Substitutions in a minibinder against small ubiquitin-related modifier

The target is small ubiquitin-related modifier (SUMO).

Target sequence: MSEEKPKEGVKTENDHINLKVAGQDGSVVQFKIKRHTPLSKLMKAYCERQGLSMRQIRFRFDGQPISETDTPAQLEMEDEDTIDVFQQQTGGVRGGQLPLGCSP

Starting binder sequence: QRRRRRRRRRRRRRRIRRRRMRVIIGGRTYYITITIITELDGGGEEDAIVTIYNENGEIEVIIIYDSDEIPLIKALMNQ

Backbone model:
């Protein structure tokens, strides 16, 4: 957040981009979000829609975890990029139950 | 002895308001749901989401709005 780029103002656009959120069950939900909007809003909306807890899943882009303060601009996301959702492993059980095990 | 014997619940309370409308664009029917989520225990923070469904009831897209756009979305909800 404190980092400054020489041409930051040149690339600042408020247009929405399309992002896909792909779940472990093969589902894909499409979102539109402005490049400067925190991805936490998208992640929260996904969880509310799917009945999932933010504590039990992880969102990743290009294999990297997404922080609550990240924006599409900060992660250099492009239109039609995909965010992947993975269940957080806490007990060493890997995919023991179907996606329904996303609940605590 | 204190008057408050019961602990207040600490779960975050939310109010979800939705309005649904049917629109026809380019001869195709869409269903649009406007959702405003208000966090009642956290200072009244709000989120505005628009979900567009195709004629089969499947989600076409979910639009996430910035905080400065919320008053406009709320105005649309009350139209």

All structures and changes in binding described here are computational predictions, not measurements.

Step 1. Binder Gly44 goes to Glu, Glu46 to Gln and Tyr53 to Phe. Gly44 lies in a loop with no lasting target contact, while in strand 3, Glu46 grazes target Lys41 and Tyr53 hydrogen-bonds to target Arg49. Predicted stability is essentially unchanged, and the starting design remains the incumbent. Glu44 stays clear of the target, Gln46 still grazes Lys41, and Phe53, lacking the hydroxyl, loses the hydrogen bond, which appears dispensable here.

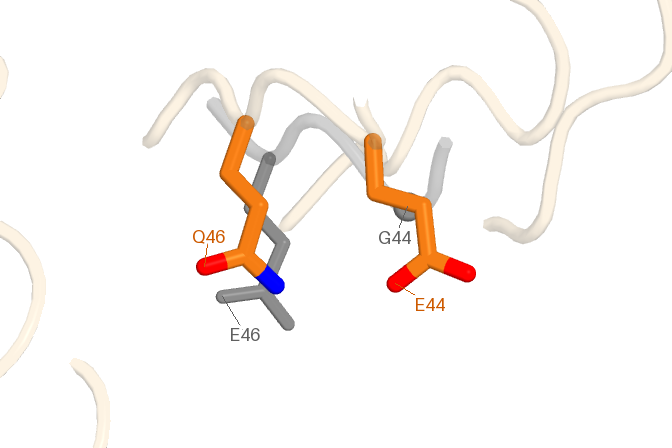
Glu46 to Gln and Gly44 to Glu, with old side chains gray and new ones orange; target residues, blue in the close-ups, are too distant to appear here. Here and below, any dashes link polar atoms that lie close in one sampled model; the text goes by what most predictions agree on, which may be fewer bonds.

Step 2. Binder Ile49, which rests on Ala45 of the target helix, becomes Glu, and Asp66, a loop residue brushing target Lys34 and Thr37, becomes Ala. The pair is predicted to destabilize the complex strongly. Ala66 keeps the marginal contacts, and Glu49 trades Ala45 for a salt bridge with target Arg49. The binder shifts, separating its Asp47 from target Lys44 and its Ile59 from Arg49. A carboxylate may be a poor neighbor for the nonpolar Ala45, although removing Asp66 could also matter.

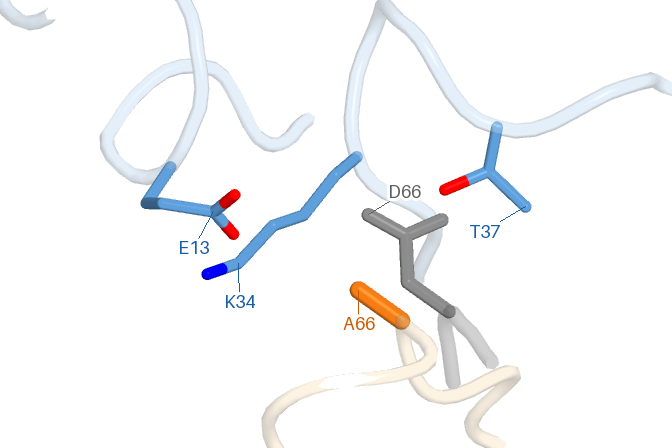
Asp66 to Ala, with target Glu13, Lys34 and Thr37.

Step 3. The binder substitutions are Asp47 to Leu and Ile62 to Phe. Asp47 forms salt bridges with target Lys41 and Lys44. Ile62, in strand 4, lies against target Val29 and Phe31 and makes backbone hydrogen bonds with Gln30 and Lys32. A large destabilization is predicted. In a shifted pose, Phe62 keeps these contacts and also reaches target Arg49, whereas Leu47 merely leans on Lys41. Lost charge pairing is a likely cost, possibly compounded by the bulkier ring.

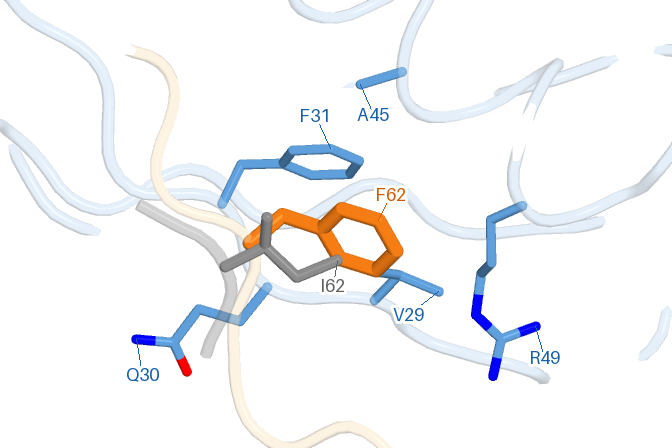
Ile62 to Phe, with target Val29, Phe31, Ala45 and Arg49.

Step 4. Binder Thr51, at the edge of contact with target Arg49, changes to Glu, and Ile64 to Val. Ile64 sits among target Phe31, Ile33, Lys41 and Leu42, with its backbone bonded to Lys32. The combination is predicted to stabilize the complex and becomes the incumbent. Val64 gives up only Ile33, Glu51 still just grazes Arg49, and binder Glu69 gains a hydrogen bond to target His16. The shorter side chain may settle more easily between the target's strand and helix, and the added acid may suit this basic surface.

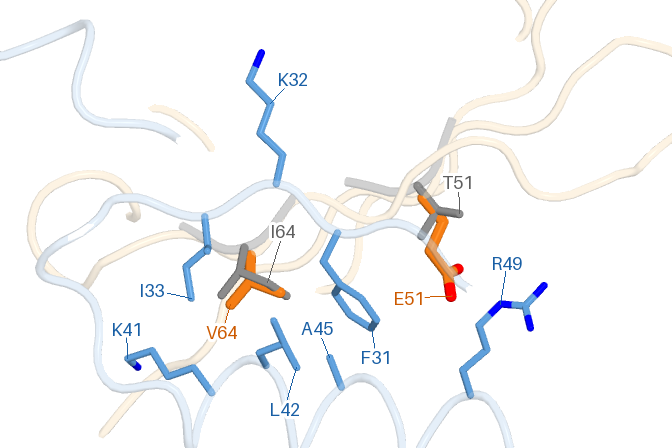
Ile64 to Val and Thr51 to Glu, with target Phe31, Ile33, Lys41, Leu42 and Arg49.

Step 5. Along binder strand 4, Glu60 goes to Trp, Ile62 to Leu and Tyr65 to Ser. Ile62 holds the target's Val29–Lys32 segment, Glu60 skims target Gln30, and Tyr65 skims Thr37 and Lys41. This set is predicted to destabilize the complex. Trp60 lies against Gln30 and Ser65 stays peripheral, but Leu62 moves to Lys32 and binder Val61 takes over its backbone bonds. The binder's salt bridges to target Glu48 and Lys44 break. The strand seems to slip out of register, perhaps because leucine lacks the β-branching that suits strands.

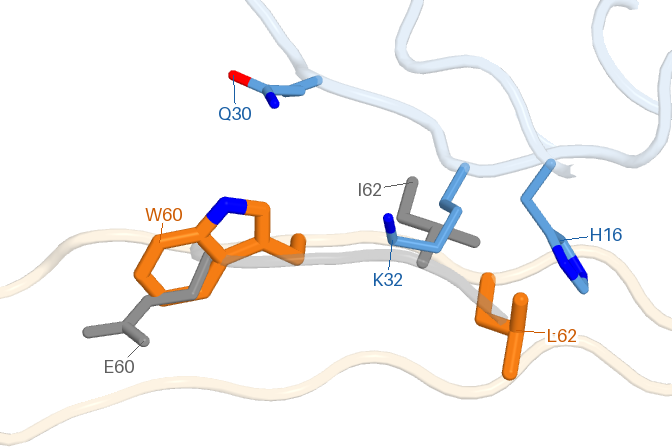
Ile62 to Leu and Glu60 to Trp, with target His16, Gln30 and Lys32 and the old binder laid onto the new pose.

Step 6. Binder Glu60, lightly touching target Gln30, becomes Asn, and Glu69 in helix 1, which meets target His16 and Lys34, becomes Arg. The model predicts a marked destabilization. Asn60 remains marginal and Arg69 finds no steady partner. As the pose moves, binder Arg18 pairs with target Glu48, but binder Val64 leaves target Leu42. Repulsion between the new arginine and Lys34 is a plausible cause.

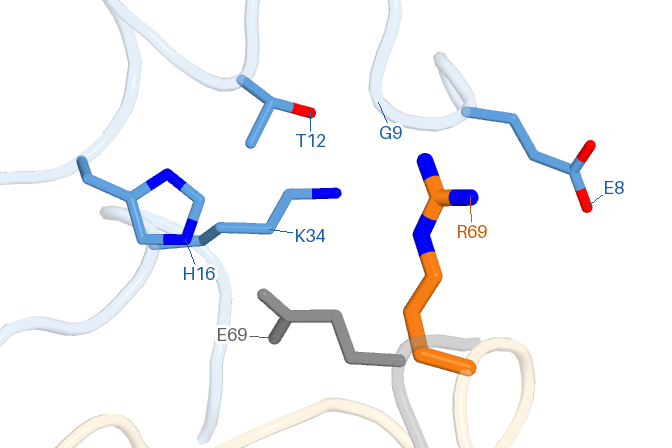
Glu69 to Arg, with target Glu8, Thr12, His16 and Lys34.

Step 7. Binder Ile63, lying against target Lys32, goes to Val, and Val64, seated among target Phe31, Lys41 and Leu42, goes to Phe. The complex is predicted to be destabilized. Val63 keeps Lys32, and Phe64 adds contacts with target Ile33, Ala45 and His16. The binder shifts, gaining contacts at target Val29 and Gln30 but losing its salt bridges to Glu48 and Lys44 and the contact of its Ile49 with Ala45. The ring may wedge the binder away from the target helix.

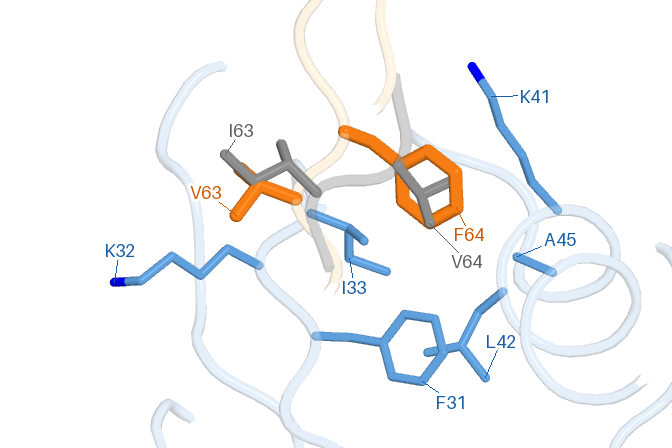
Val64 to Phe and Ile63 to Val, with target Phe31, Lys32, Ile33, Leu42 and Ala45.

Step 8. Binder Tyr53 changes to Lys, Ile59 to Met and Val64 back to Ile. Tyr53 now only brushes target Arg49, Ile59 rests on it, and Val64 occupies the groove at target Phe31 and Leu42. Together they are predicted to destabilize the complex sharply. Lys53 has no partner, Met59 keeps Arg49, and Ile64 regains target Ile33, while binder contacts with target Lys44, Thr37 and His16 disappear. A positive charge near Arg49 and the extra bulk at position 64 may both contribute.

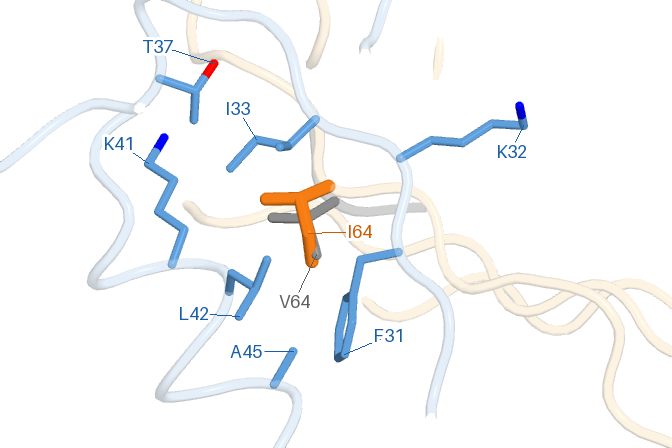
Val64 to Ile, with target Phe31, Ile33, Thr37, Lys41 and Leu42.

Step 9. Binder Ile49, over target Ala45, becomes Gly, and Ile62, against target Val29 and Phe31, becomes Gln. Predicted stability falls steeply. Gly49 loses touch with the target, while Gln62 retains the contacts of Ile62. Binder Val64 exchanges target Lys41 for Ile33, and the bond to target His16 is lost. Glycine probably leaves a gap and loosens strand 3, and a polar amide is likely a poor match for the nonpolar patch.

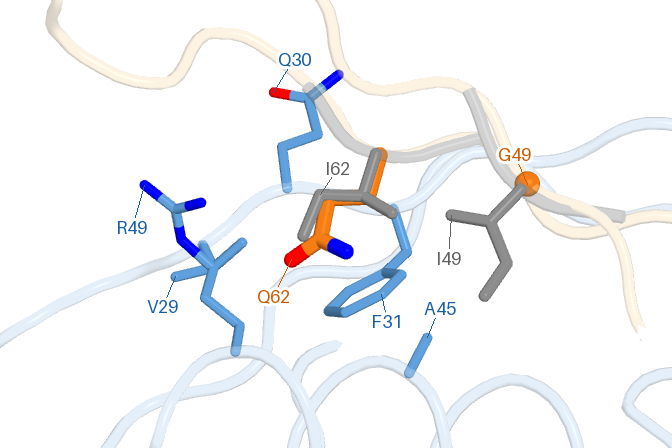
Ile62 to Gln and Ile49 to Gly, with target Val29, Phe31, Ala45 and Arg49.

Step 10. Binder Glu45, a loop residue without a steady partner, goes to Asp, and Glu46, grazing target Lys41, goes to Trp. The result is a strong predicted destabilization. Neither new residue engages the target further. Binder Val61 and Val64 pick up target Lys32 and Ile33, respectively, but binder Asp47 loses target Lys44. Since Gln46 is tolerated in step 1, the bulk of tryptophan is a likelier problem than the lost charge, though the contacts explain little.

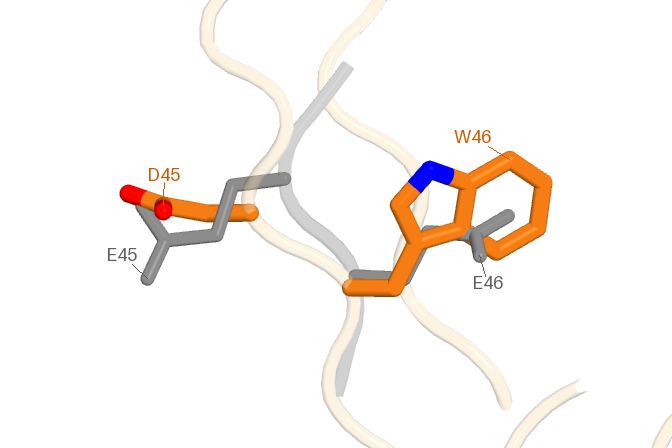
Glu46 to Trp and Glu45 to Asp, with the old binder laid onto the new pose and no target residue near enough to draw.

Step 11. The binder takes Glu45 to Ser, Ile62 to Phe and Glu69 to Lys. Glu45 is free of the target, Ile62 pairs with the target strand around Phe31, and Glu69 meets target His16 and Lys34. These substitutions are predicted to destabilize the complex severely. The binder cannot be placed reliably, so no contacts can be assigned. The result echoes steps 3 and 6, which also put a ring at position 62 or a positive charge at 69.

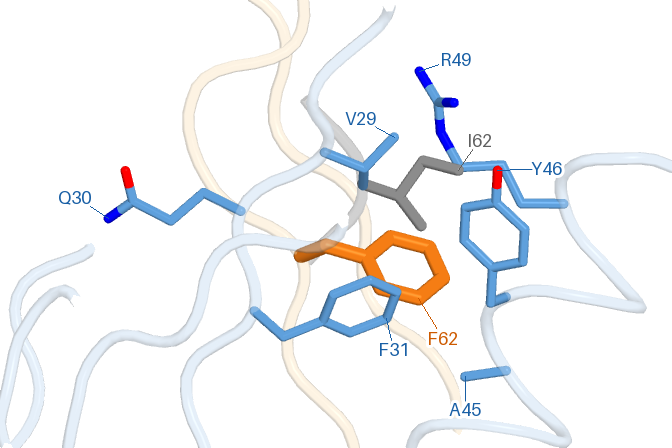
Ile62 to Phe, with target Val29, Phe31, Tyr46 and Arg49.

Step 12. Binder Ile49 goes to Leu, Glu60 to Trp and Ile63 to Thr, at positions that touch target Ala45, Gln30 (faintly) and Lys32, respectively. A large loss of stability is predicted. Each new residue keeps its predecessor's partner, so the contacts do not account for the outcome.

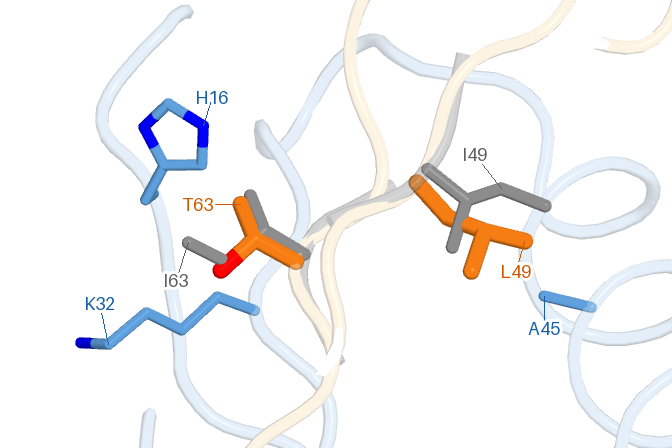
Ile63 to Thr and Ile49 to Leu, with target His16, Lys32 and Ala45.

Step 13. Binder Ile59, a loop residue resting on target Arg49, becomes Phe, and in helix 1, Ser67 and Glu69 both become Asp. Ser67 grazes target Lys41, and Glu69 meets His16 and Lys34. The set is predicted to stabilize the complex and is carried forward as the incumbent. Phe59 spans target Val29 and Arg49, Asp67 forms a salt bridge with Lys41, and Asp69 forms one with Lys34 while releasing His16. The pose adjusts, bringing binder Arg18 and Ile37 to target Glu48 and binder Val61 to Lys32. Better charge pairing and the broader ring probably help, but their shares cannot be separated.

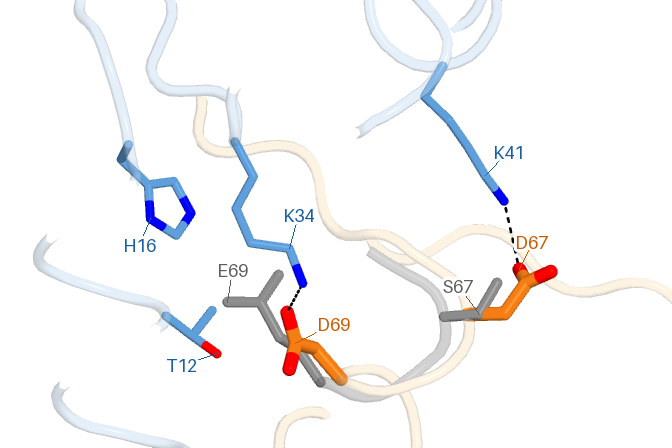
Glu69 to Asp and Ser67 to Asp, with target His16, Lys34 and Lys41.

Step 14. Binder Ile49, on target Ala45, changes to Thr, and Val61, along target Gln30, Phe31 and Lys32, changes to Met. A further stabilization is predicted, making this variant the incumbent. With a shift in pose, Thr49 only skims Ala45, Met61 lies on Gln30 and Lys32, and binder Ile63 eases off Lys32. The contacts do not explain the gain. Threonine keeps the β-branch absent from Glu, Gly and Leu, and flexible methionine may fit well along the target's long side chains.

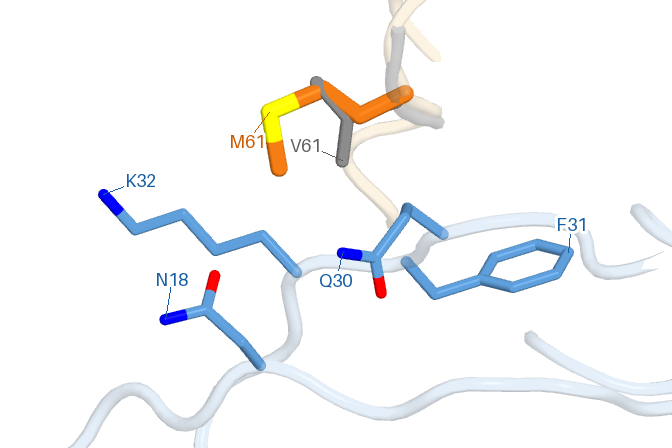
Val61 to Met, with target Asn18, Gln30, Phe31 and Lys32.

Step 15. Binder Ile62, now touching target Phe31 and Arg49, goes to Trp, and Asp67, paired with target Lys41, returns to Ser. The prediction is a pronounced destabilization. Trp62 keeps its contacts and adds target Ala45, while Ser67 has no partner. The binder moves, regaining the contact of its Ile63 with target Lys32 but losing those of its Ile37 with Glu48, Glu46 with Lys41 and Asp47 with Lys44. Crowding by the indole and the missing salt bridge are both likely costs.

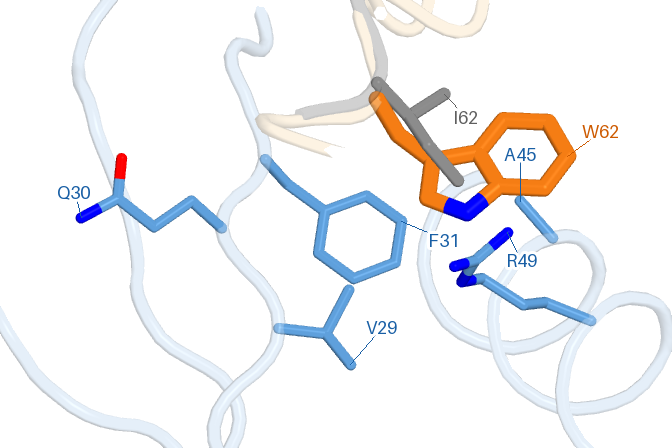
Ile62 to Trp, with target Val29, Phe31, Ala45 and Arg49 and the old binder laid onto the new pose.

Step 16. Binder Glu46, which now makes a backbone hydrogen bond to target Lys41, becomes Phe, and Ile63, brushing target Lys32, becomes Leu. The complex is predicted to be greatly destabilized. Leu63 settles on Lys32 and binder Ile62 reaches target Ala45, but Phe46 and binder Asp47 both lose Lys41. As in step 10, an aromatic residue at 46 may disturb the neighboring aspartate.

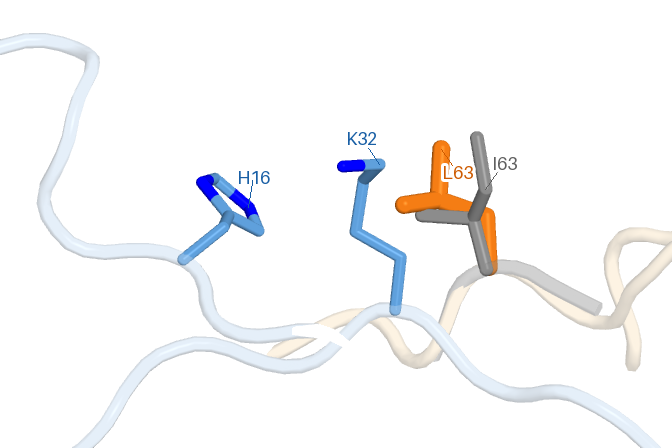
Ile63 to Leu, with target His16 and Lys32.

Step 17. The binder substitutions are Phe59 to Arg, Ile62 to Val and Val64 to Arg. These residues line the target groove from Val29 and Arg49, past Phe31, to Ile33, Lys41 and Leu42. Severe destabilization is predicted, and the binding geometry becomes too uncertain to describe. Arginines are presumably unwelcome in a nonpolar groove bordered by positive charges.

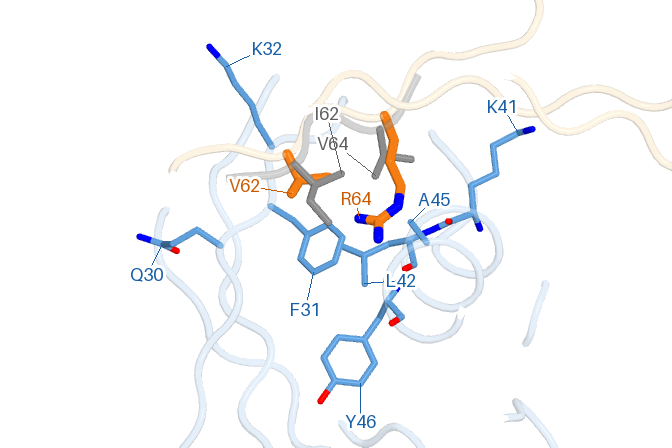
Val64 to Arg and Ile62 to Val, with target Phe31, Lys41, Leu42 and Ala45 and the variant laid onto the earlier pose.

Step 18. Binder Arg14 in strand 1, salt-bridged to target Glu48, goes to Trp, and Ile63, near target Lys32, goes to Leu. The pair is predicted to destabilize the complex. Trp14 makes no lasting contact and Leu63 stays marginal. The broken salt bridge is the visible cost, though Leu63 may share responsibility.

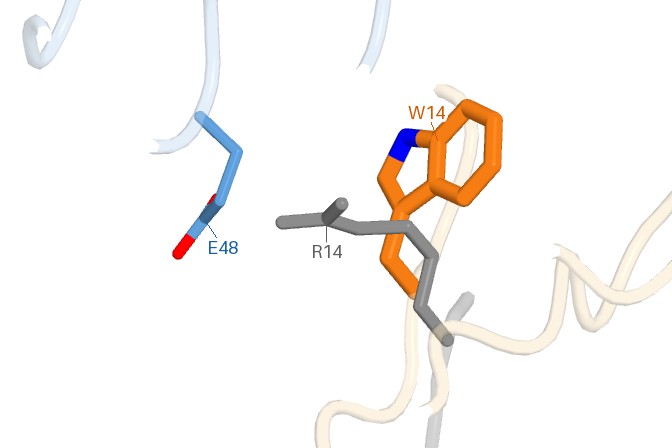
Arg14 to Trp, with target Glu48.

Step 19. Binder Glu46, bonded through the backbone to target Lys41, becomes Phe, and Val64, among target Phe31, Ile33, Lys41 and Leu42, becomes Ile. Stability is predicted to decline. Both positions keep their contacts. Binder Ile63 and Asp66 gain target Lys32 and Thr37, respectively, while binder Ile37 leaves target Glu48. These changes offer no clear cause, but the direction agrees with earlier steps that introduce either residue.

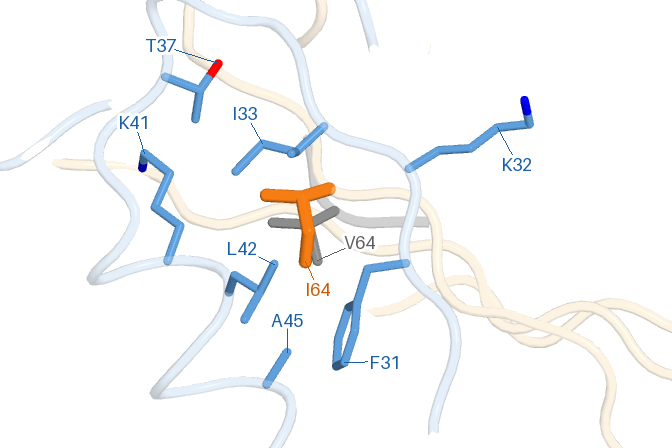
Val64 to Ile, with target Phe31, Ile33, Lys41 and Leu42.

The best design is the incumbent from step 14, which carries Thr49, Glu51, Phe59, Met61, Val64, Asp67 and Asp69. Its interface is modelled with confidence, and it is predicted to form a far more stable complex than the starting design.

Final binder sequence: QRRRRRRRRRRRRRRIRRRRMRVIIGGRTYYITITIITELDGGGEEDATVEIYNENGEFEMIIVYDDDDIPLIKALMNQ

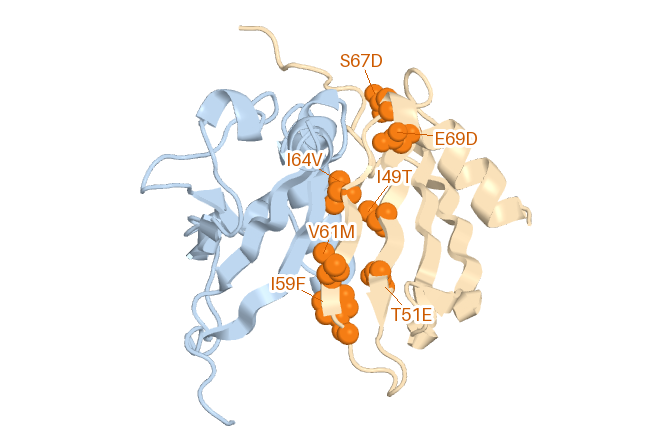
The final complex, with the target pale blue, the binder pale orange and side chains that differ from the start as orange spheres.

For this target, the predictions favor a binder strand that pairs through its backbone with target Gln30 and Lys32 and sets compact, β-branched side chains into the groove between the target's strand and helix. Binder Ile62 and Val64 fill that role, against target Phe31, Ile33 and Leu42. Beside them, binder Phe59 covers target Val29 and Arg49, Met61 lies along Gln30 and Lys32, and the small Thr49 sits near Ala45.

Around the groove, the predictions favor complementary charges. Binder Asp47 pairs with target Lys41 and Lys44, Asp67 with Lys41, Asp69 with Lys34, and Glu51, in the final model, with Arg49. Binder Arg14 and Arg18 meet the acidic target Glu48.

Every substitution comes with others, so these preferences are inferred from patterns. They argue against replacing binder Ile62, enlarging Val64, placing aromatic residues at 46, or adding positive charge at 53, 59, 64 or 69. Variants that alter binder Glu60 or Ile63 also fare worse, for less evident reasons. Extra contacts from a bulky side chain are not enough, particularly when the salt bridges of binder Asp47 are lost in exchange.